User: The target is GreA, a bacterial transcription elongation factor that helps stalled RNA polymerase restart; this sequence, labelled Eubacteriales, may be only one domain of it: MADKKKYDFTSEGINKLKEELDRRKGTERTEIANRIKEARSFGDLSENSEYDDAKEAQALNEAKIVELEDLLKNANVIEEHEISKHVIGLGSKVTLEDIKSGEQEEFTLVSQKEEDIFSNKISTESPVGVAIMGKKKGDKVTVSTPVGLIKYTVIKIG
The starting binder is a nanobody, with residues numbered straight along the chain: QVQLQESGGGLVQAGGSLRLSCAASGNIPSDNSMGWYRQAPGKERELVAGILTSDLANYADSVKGRFTISRDNAKNTVYLQMNSLKPEDTAVYYCAVLNPLPLISGRPFAYWGQGTQVTVSS

Structure prediction before any mutation:
């Protein structure tokens, strides 16, 4: 018997997954189908790079749909009131200060599938996430980065 | 130590496609998040796509649905497939190793290459 995997998500994260799934099953799927149809109208498919590109896009989109459906089926939503303001965990909004420069950065810890570099959402499984999980305000952490070790202080949680 | 070399740029008509490549020395693509930036003349450099250590891809809104980032860990190479290109995509495109926390004023704390020019004609 295979146990169901459960993945914790924030409420916002679940909504974004639903939106992405809807987009991929709707407009994206239709757009790709049209690309394939148009590429096929030009004859010999064996050397049609537009057809090959469209088929690859189709495969990637369908694979992502399956992945998103599985994530949503197995999601466990972490409500905002369940997020500790004293110990860093999933859903925590954290401010770190680089000890050397004094510069600060605020971000939200999220699940691996919710990670978004455009919205400052950092995975609990990332180097930063691993280093700060379970830490408290005032704690110091060291993070391994491509340019070496950087030391941070936890300035604020919440 | 880490060297990144972009290739695959060029001149293309609107609606066309290009595939950019970024060859990296060492284990950078498989061990770190990678990204593509672009900079048009007179504009600030902007991140357009990133591929994270989990292989999750993120995209700027301006390129979603048109660009696809991927990587081949065996070749230490990151790709950017650019479809349905528009004149506003004209820029120098840079591959970079992403910093896990971009704490500093626009510095992607890691390495980037010399860039490759993409020009989309109308």
């Amino acid at each position: 018997m295979a146990d169901k995997k459960k993945y914790d998500f924030t409420s916002e994260g679940i909504n974004k997954l639903k939106e992405e799934l809807d987009r991929r099953k709707g407009t994206e799927r239709t757009e790709i189908a049209n690309r394939i149809k148009e590429a096929r109208s030009f004859g010999d498919l064996s050397e049609n790079s537009e057809y090959d590109d469209a088929k690859e896009a189709q495969a990637l989109n369908e694979a992502k749909i399956v992945e998103l459906e599985d994530l949503l089926k197995n999601a466990n939503v972490i409500e905002e009131h369940e997020i500790s303001k004293h110990v860093i965990g999933l859903g925590s909004k954290v401010t770190l200060e680089d000890i050397k420069s004094g510069e600060q950065e605020e971000f939200t810890l999220v699940s691996q599938k919710e990670e978004d570099i455009f919205s400052n959402k950092i995975s609990t499984e990332s180097p930063v996430g691993v280093a700060i999980m379970g830490k408290k305000k005032g704690d110091k952490v060291t993070v391994s980065t491509p340019v070496g070790l950087i030391k941070y202080t936890v300035i604020k949680i919440g | 130590q880490v060297q990144l070399q972009e290739s695959g740029g060029g001149l293309v008509q609107a609606g066309g496609s290009l595939r950019l490549s970024c060859a990296a020395s060492g284990n950078i693509p498989s061990d770190n998040s990678m990204g593509w930036y672009r900079q048009a003349p007179g504009k600030e450099r902007e991140l357009v796509a990133g591929i994270l250590t989990s292989d999750l891809a993120n995209y700027a809104d301006s390129v979603k649905g048109r660009f696809t980032i991927s990587r081949d860990n065996a070749k230490n190479t990151v790709y950017l497939q650019m479809n349905s290109l528009k004149p506003e995509d004209t820029a120098v495109y840079y591959c970079a190793v992403l910093n896990p926390l971009p704490l500093i004023s626009g510095r992607p704390f890691a390495y980037w290459g010399q860039g490759t020019q993409v020009t989309v004609s109308s």
Where on GreA does it sit, and what holds it there?

Reply: The modelled site is mostly strands and loops. Target E103, E105, F107, I122 and Y152 lie in strands, E115 to F118, N120 and T145 to V147 in loops, and Q112, K113 and V128 in helices. So greasy patches sit among several acidic residues.

On the binder, CDR2 covers the 112–118 stretch. L52 packs against E115 and I117, L56 against K113 and E115, and the N58 side chain hydrogen-bonds to the backbone of E115 and I117. In CDR3, L101 reaches into a largely greasy pocket formed by E105, F107, I122, V128 and Y152, P100 rests on V128 and T145, and V97 and A110 touch P146. Framework residues L47 and A60 lean on F118.

Each effect on binding here is a computed judgement, drawn from how a structure prediction model scored the interface, as are the structures; nothing is measured.

User: The first step makes two edits, S54T in CDR2 and Y111T late in CDR3. What happens?

Reply: The pair ranks worse, so the starting design remains the running best. T54 still packs on target Q112, as S54 does. Y111 packs on V147, and T111 has no steady contact with the target. Losing that aromatic surface may contribute, but with two edits made together neither can be given the blame. L52 also loses I117 and A110 loses P146, while F109 picks up T145.

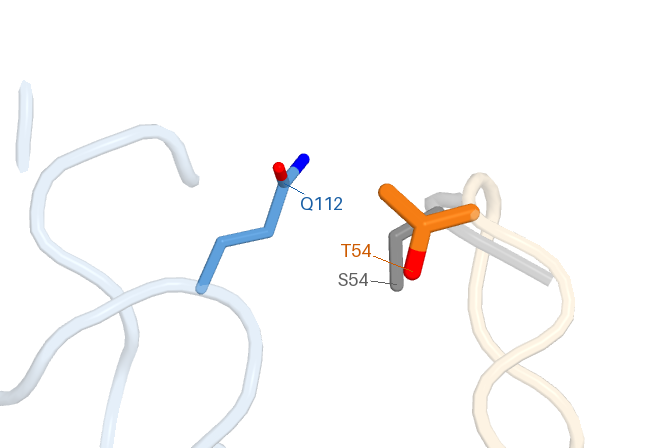
S54T in CDR2, beside target Q112, with the old side chain gray, the new one orange and the target's residue blue. Here and below, any dashes link polar atoms that lie close in one sampled model; the discussion ignores those that don't recur across predictions.

User: Next, from the same starting design, P100L and A110M, both in CDR3. Do larger greasy side chains help?

Reply: No, the pair is predicted to be strongly damaging, and the running best is unchanged. P100 normally packs on V128 and T145, and A110 on P146. With both replaced, the model no longer settles on a binding arrangement it trusts, so there are no new contacts to read. One possible reason is that the bulkier side chains don't fit where compact ones did, though the step can't say which edit matters more.

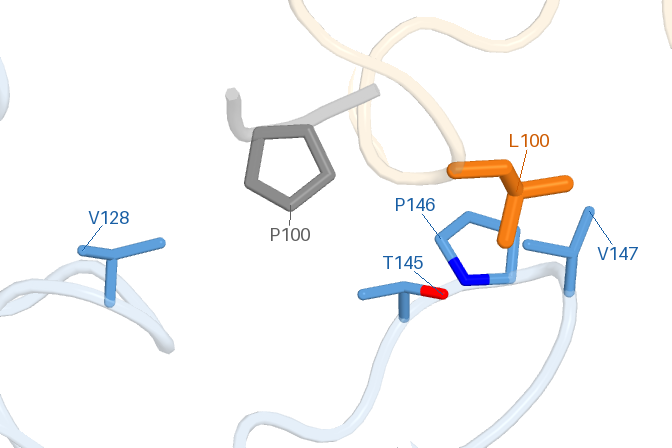
P100L laid onto the earlier design's pose, near target V128, T145, P146 and V147.

User: What about a single edit, L52R, in the middle of CDR2? E115 is close by, so could a positive charge suit it?

Reply: L52R scores far below the running best and is dropped. L52 packs on both E115 and I117. Arginine could in principle attract E115, yet the predicted interface loses its confidence altogether. The likely reason is that a charged side chain is a poor partner for greasy I117, and that the possible attraction to E115 doesn't make up for it.

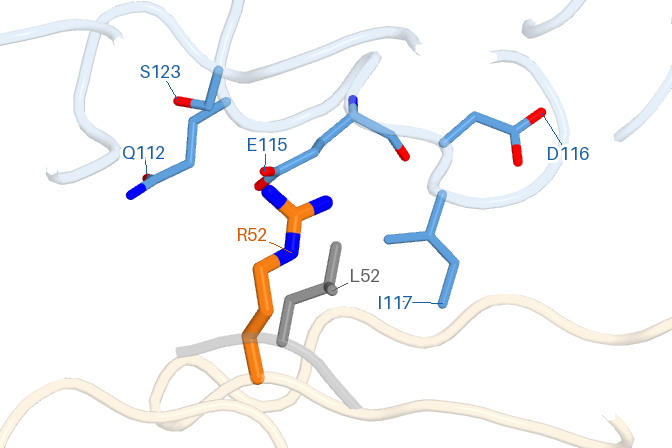
L52R laid onto the earlier design's pose, near target Q112, E115, D116, I117 and S123.

User: Then L56K, also in CDR2, where the leucine touches K113 and E115?

Reply: It is computed to be unfavorable, and L56 stays. The lysine makes only slight contact with Q112, K113 and E115, and the whole pose shifts. N58 loses its hydrogen bond to the backbone of E115, and A110 leaves P146, although P100, L101 and P102 find new neighbors. Lysine can attract E115 but repels K113, which may be why it gains little in this setting.

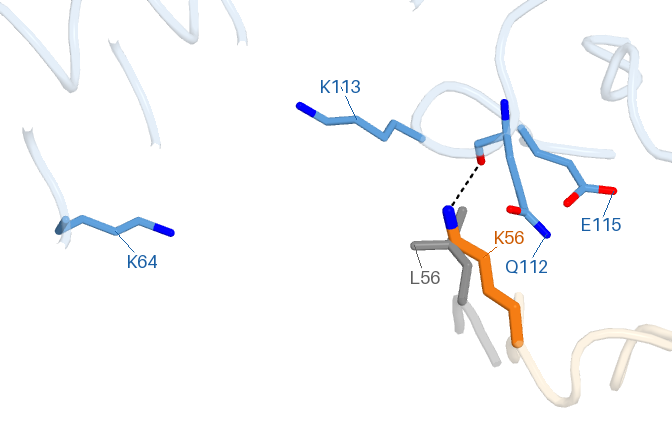
L56K in CDR2, near target K64, Q112, K113 and E115.

User: Now two edits at the rim: Y59W in CDR2 and S105T in CDR3. Each original residue only grazes the target.

Reply: Together they are expected to hurt, so neither is kept. W59 grazes F118 just as Y59 does, and T105 loses the faint contact S105 has with E103. Those differences are too small to explain the ranking, and the step doesn't separate the two edits.

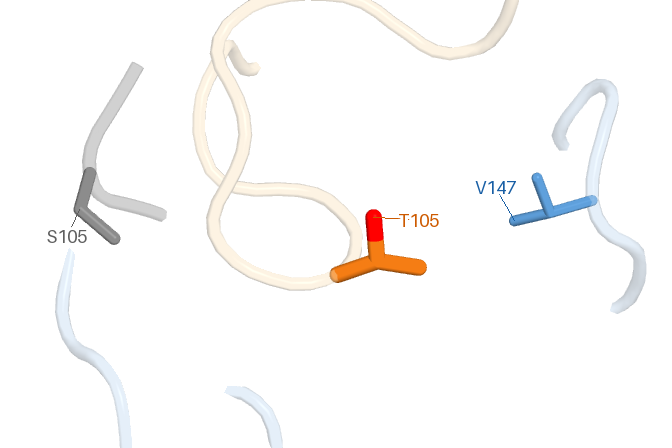
S105T, with the old binder laid onto the new pose, near target V147.

User: S54T appeared earlier alongside another edit. How does it do alone?

Reply: It ranks worse by itself too, so S54 stays. This isolates the serine-to-threonine change, which is unfavorable without any help from Y111T. The contacts don't show why: T54 packs on Q112 as before, and P102 even gains I117. The extra methyl group may fit slightly less well, but that is a guess.

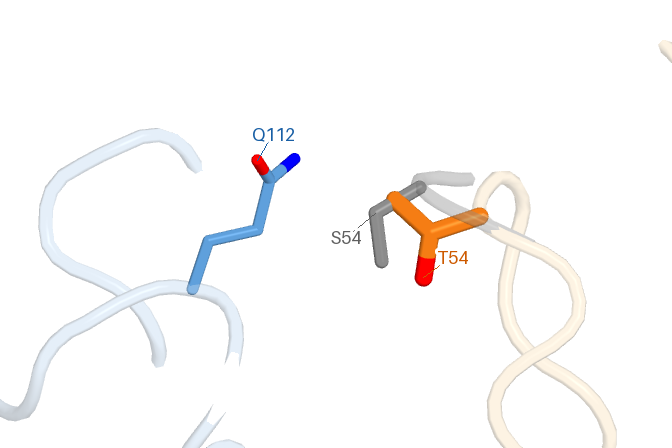
S54T as a lone edit, beside target Q112.

User: Next come two CDR3 edits at once, L101F and L103M. L101 fills the greasy pocket and L103 packs on E105.

Reply: The pair ranks better and becomes the running best, so F101 and M103 are carried forward. F101 keeps E105, F107, V128 and Y152, though I122 drops off its list. M103 moves from E105 to F118, a greasy partner for a greasy side chain. Nearby, P102 gains I117, and I104 gains E105 and N120. A plausible reading is that aromatic and flexible greasy side chains suit these surfaces, but the two edits share the credit.

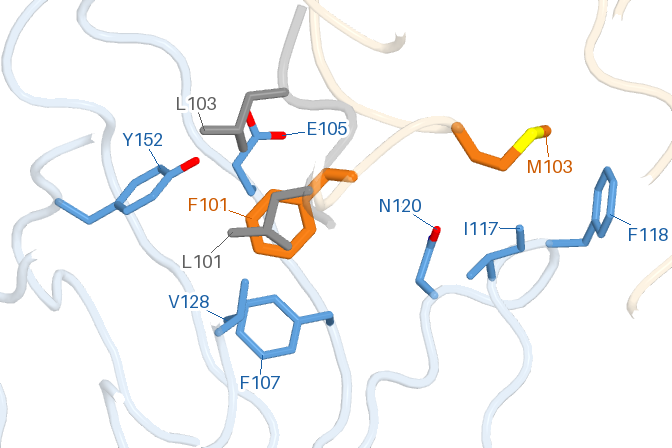
L101F and L103M, near target E105, F107, I117, F118, N120, V128 and Y152.

User: On that new background, Y59V in CDR2 and R107E in CDR3?

Reply: The pair is predicted to be tolerated, ranking about level with the running best, so it isn't adopted. V59 grazes F118 as Y59 does. R107 lightly touches E103 and I150, while E107 has no steady contact. L52 also loses I117. Putting a negative charge near acidic E103 sounds risky, but the original contact is faint, which may be why little changes overall. Opposing effects from the two edits can't be ruled out.

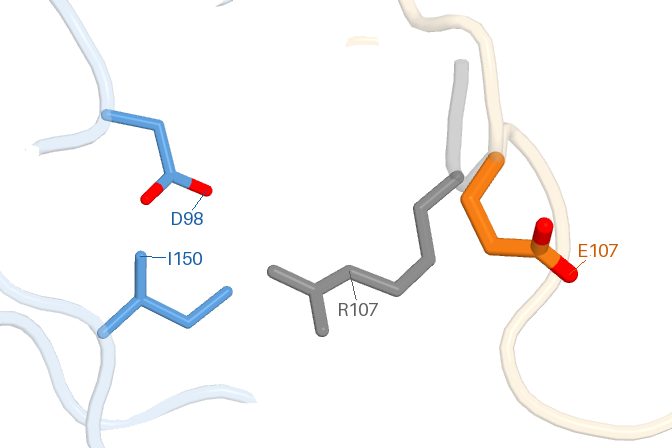
R107E in CDR3, near target D98 and I150.

User: And G106S in CDR3? The glycine already hydrogen-bonds to E103 through its backbone.

Reply: G106S is predicted to be advantageous, and S106 joins F101 and M103 in the running best. The backbone hydrogen bond to E103 remains, and the serine side chain adds another to the same residue. Glycine has no side chain to offer, so a small polar group beside an acidic residue is a reasonable explanation for the gain.

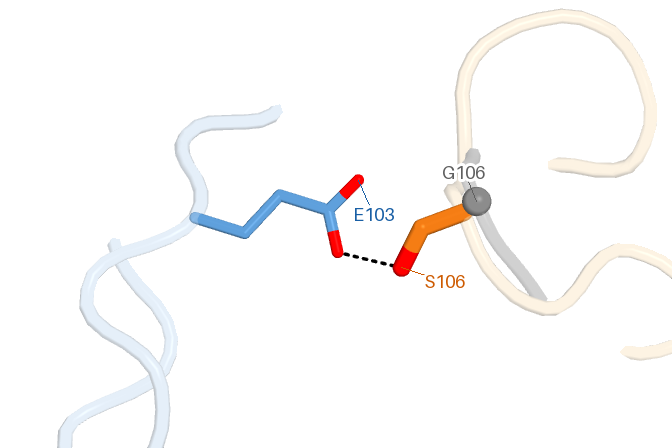
G106S, with the old binder laid onto the new pose, beside target E103.

User: The next step pairs N58I in CDR2 with P100Q in CDR3. Can isoleucine do asparagine's job?

Reply: The pair scores far below the running best, and both edits are discarded. N58's side chain hydrogen-bonds to the backbone of E115 and I117 while packing on D116, I117 and F118. Isoleucine can pack but can't make those hydrogen bonds, which probably matters. P100 also gives up its place against V128 and T145 for a polar glutamine. The predicted pose is no longer trustworthy, and the damage can't be divided between the two.

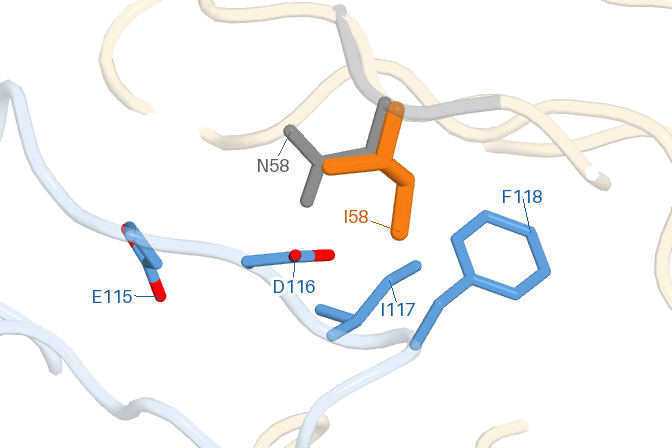
N58I laid onto the earlier design's pose, near target E115, D116, I117 and F118.

User: L56K returns, this time with I104S in CDR3. Does the new background change anything?

Reply: This time the combination ranks better, and K56 and S104 are both carried forward. K56 packs on E115, as L56 does in the current running best, where K113 is no longer a listed contact. S104 trades the isoleucine's packing on E105 and N120 for a hydrogen bond to E105, and S54 gains one to E115. Polar and positive groups plausibly suit this acidic edge. Still, L56K ranked worse alone in the starting design, so its own share here is unknown.

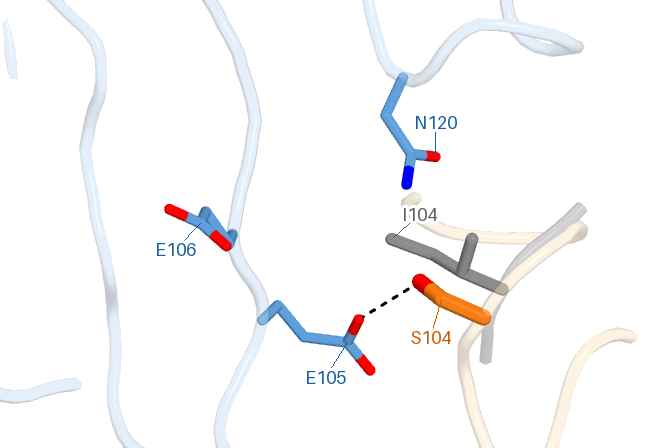
I104S in CDR3, near target E105, E106 and N120.

User: Now N32F in CDR1 with P100T in CDR3. Could a phenylalanine make more of the proline patch?

Reply: It does make more contact, yet the pair is computed to be severely unfavorable, and the running best stands. F32 packs on P127, T145 and P146, where N32 only brushes P146. Meanwhile T100 keeps just a light touch on V128, and S106 loses its backbone hydrogen bond to E103. New greasy contact evidently doesn't cover the other costs, but which edit causes them isn't resolved.

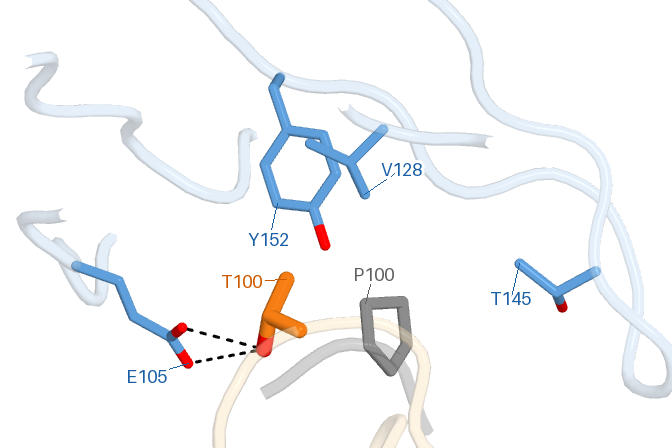
P100T in CDR3, near target E105, V128, T145 and Y152.

User: Next, S54P in CDR2 and V97T in CDR3?

Reply: Both are rejected, because the pair is expected to hurt badly. S54 packs on Q112 and hydrogen-bonds to E115; P54 only grazes Q112, and its side chain has no polar group to replace that bond. T97 still packs on P146. Elsewhere, N58 loses D116, S106 loses its backbone hydrogen bond to E103, and A110 loses P146, despite new contacts from F101 to Y152 and Y111 to V147. The lost S54 bond is a likely factor, not a proven one.

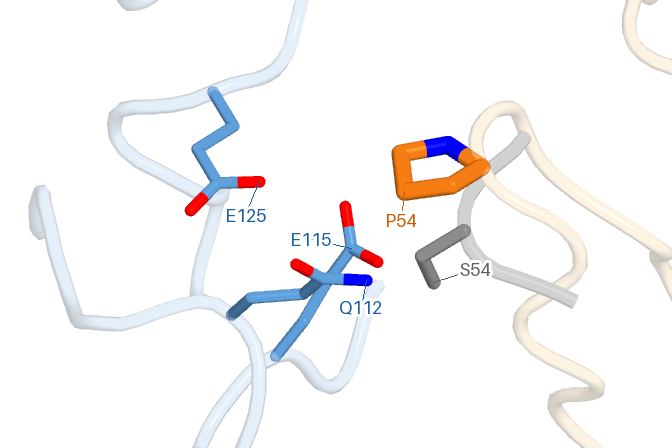
S54P in CDR2, near target Q112, E115 and E125.

User: What if F101, deep in the greasy pocket, becomes glutamine: F101Q?

Reply: It ranks far worse, and F101 stays. The phenylalanine packs on E105, F107, I122 and V128. With glutamine there, the model can't place the interface with any confidence. As a lone edit, this points straight at the position: a polar side chain is probably a poor match for F107, I122 and V128.

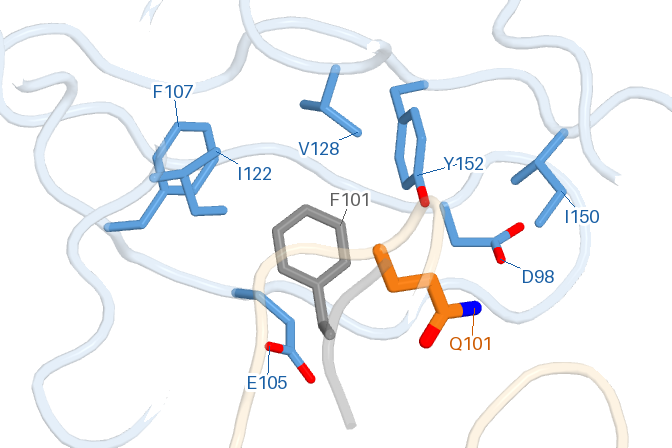
F101Q in CDR3, near target D98, E105, F107, I122, V128, I150 and Y152.

User: Then Y59N with S104Q. Glutamine can reach further than serine, so does it bond more?

Reply: It bonds more but ranks worse, so S104 and Y59 remain. Q104 packs on E105 and N120, and its side chain hydrogen-bonds to N120 and to the backbone of E106, in place of S104's bond to E105. N59 still only grazes F118. N58 loses its packing on I117, which may offset part of the gain, but the contacts don't settle the matter, nor do they separate the edits.

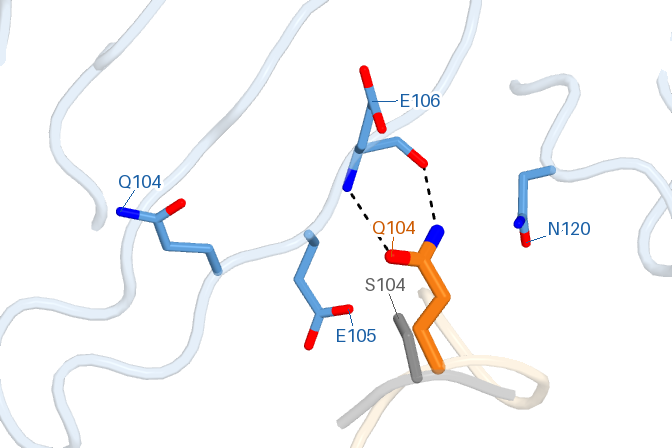
S104Q in CDR3, near target Q104, E105, E106 and N120.

User: And L98I in CDR3, a swap between two greasy side chains of the same size?

Reply: Despite looking mild, it is predicted to be highly damaging, and L98 is kept. I98 makes the same faint contacts with I117 and P146. The visible losses are elsewhere: S54's hydrogen bond to E115 and F101's packing on I122. L98 may matter more for the shape of the loop than for touching GreA, but the contacts alone don't show that.

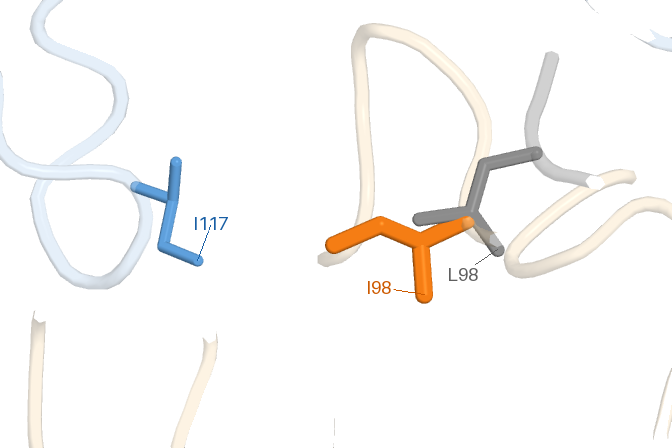
L98I in CDR3, near target I117.

User: So which design comes out on top, and how does it differ from the start?

Reply: The best is the running best from the step with L56K and I104S. It carries L56K, L101F, L103M, I104S and G106S, and ranks far better than the start, with a confidently predicted interface: QVQLQESGGGLVQAGGSLRLSCAASGNIPSDNSMGWYRQAPGKERELVAGILTSDKANYADSVKGRFTISRDNAKNTVYLQMNSLKPEDTAVYYCAVLNPFPMSSSRPFAYWGQGTQVTVSS

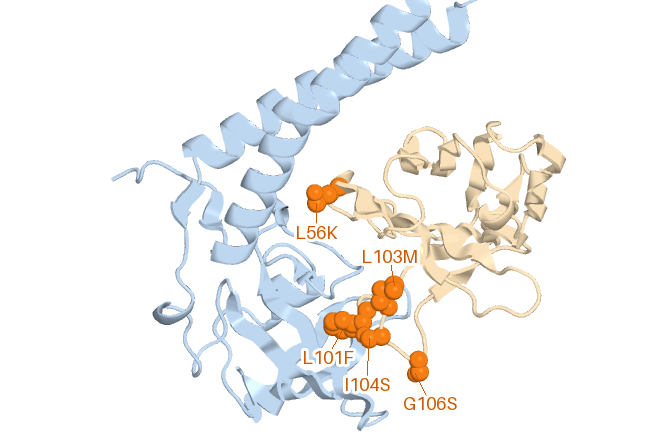
The whole complex, with the target pale blue, the binder pale orange, and the side chains that differ from the start as orange spheres.

User: What does this target want from a binder?

Reply: The predictions favor a greasy center with small polar groups around it. Position 101 wants a large greasy side chain, ideally aromatic, for the pocket around F107, I122 and V128; glutamine fails there. Position 52 wants leucine rather than arginine against I117. M103, facing F118, looks helpful, though it was only tested with L101F.

Around the acidic residues, serine does well: at 106 it bonds to E103, at 104 to E105, and at 54 to E115. The case is clearest at 106, where the edit stands alone. At 54, threonine ranks worse alone, and proline does badly alongside V97T. Lysine at 56 depends on its setting, ranking worse in the starting design but better beside S104 in the improved one.

Keep N58, whose side chain holds the backbone of E115 and I117, and P100, against V128 and T145. Every step that changed either ranked far worse, though always with a second edit. Keep L98 too, even though its contacts don't explain its importance. Position 59 only grazes F118, and no edit tried there came with a gain.

Finally, avoid judging an edit by contact count alone: N32F with P100T and S104Q with Y59N both added contacts and still ranked worse.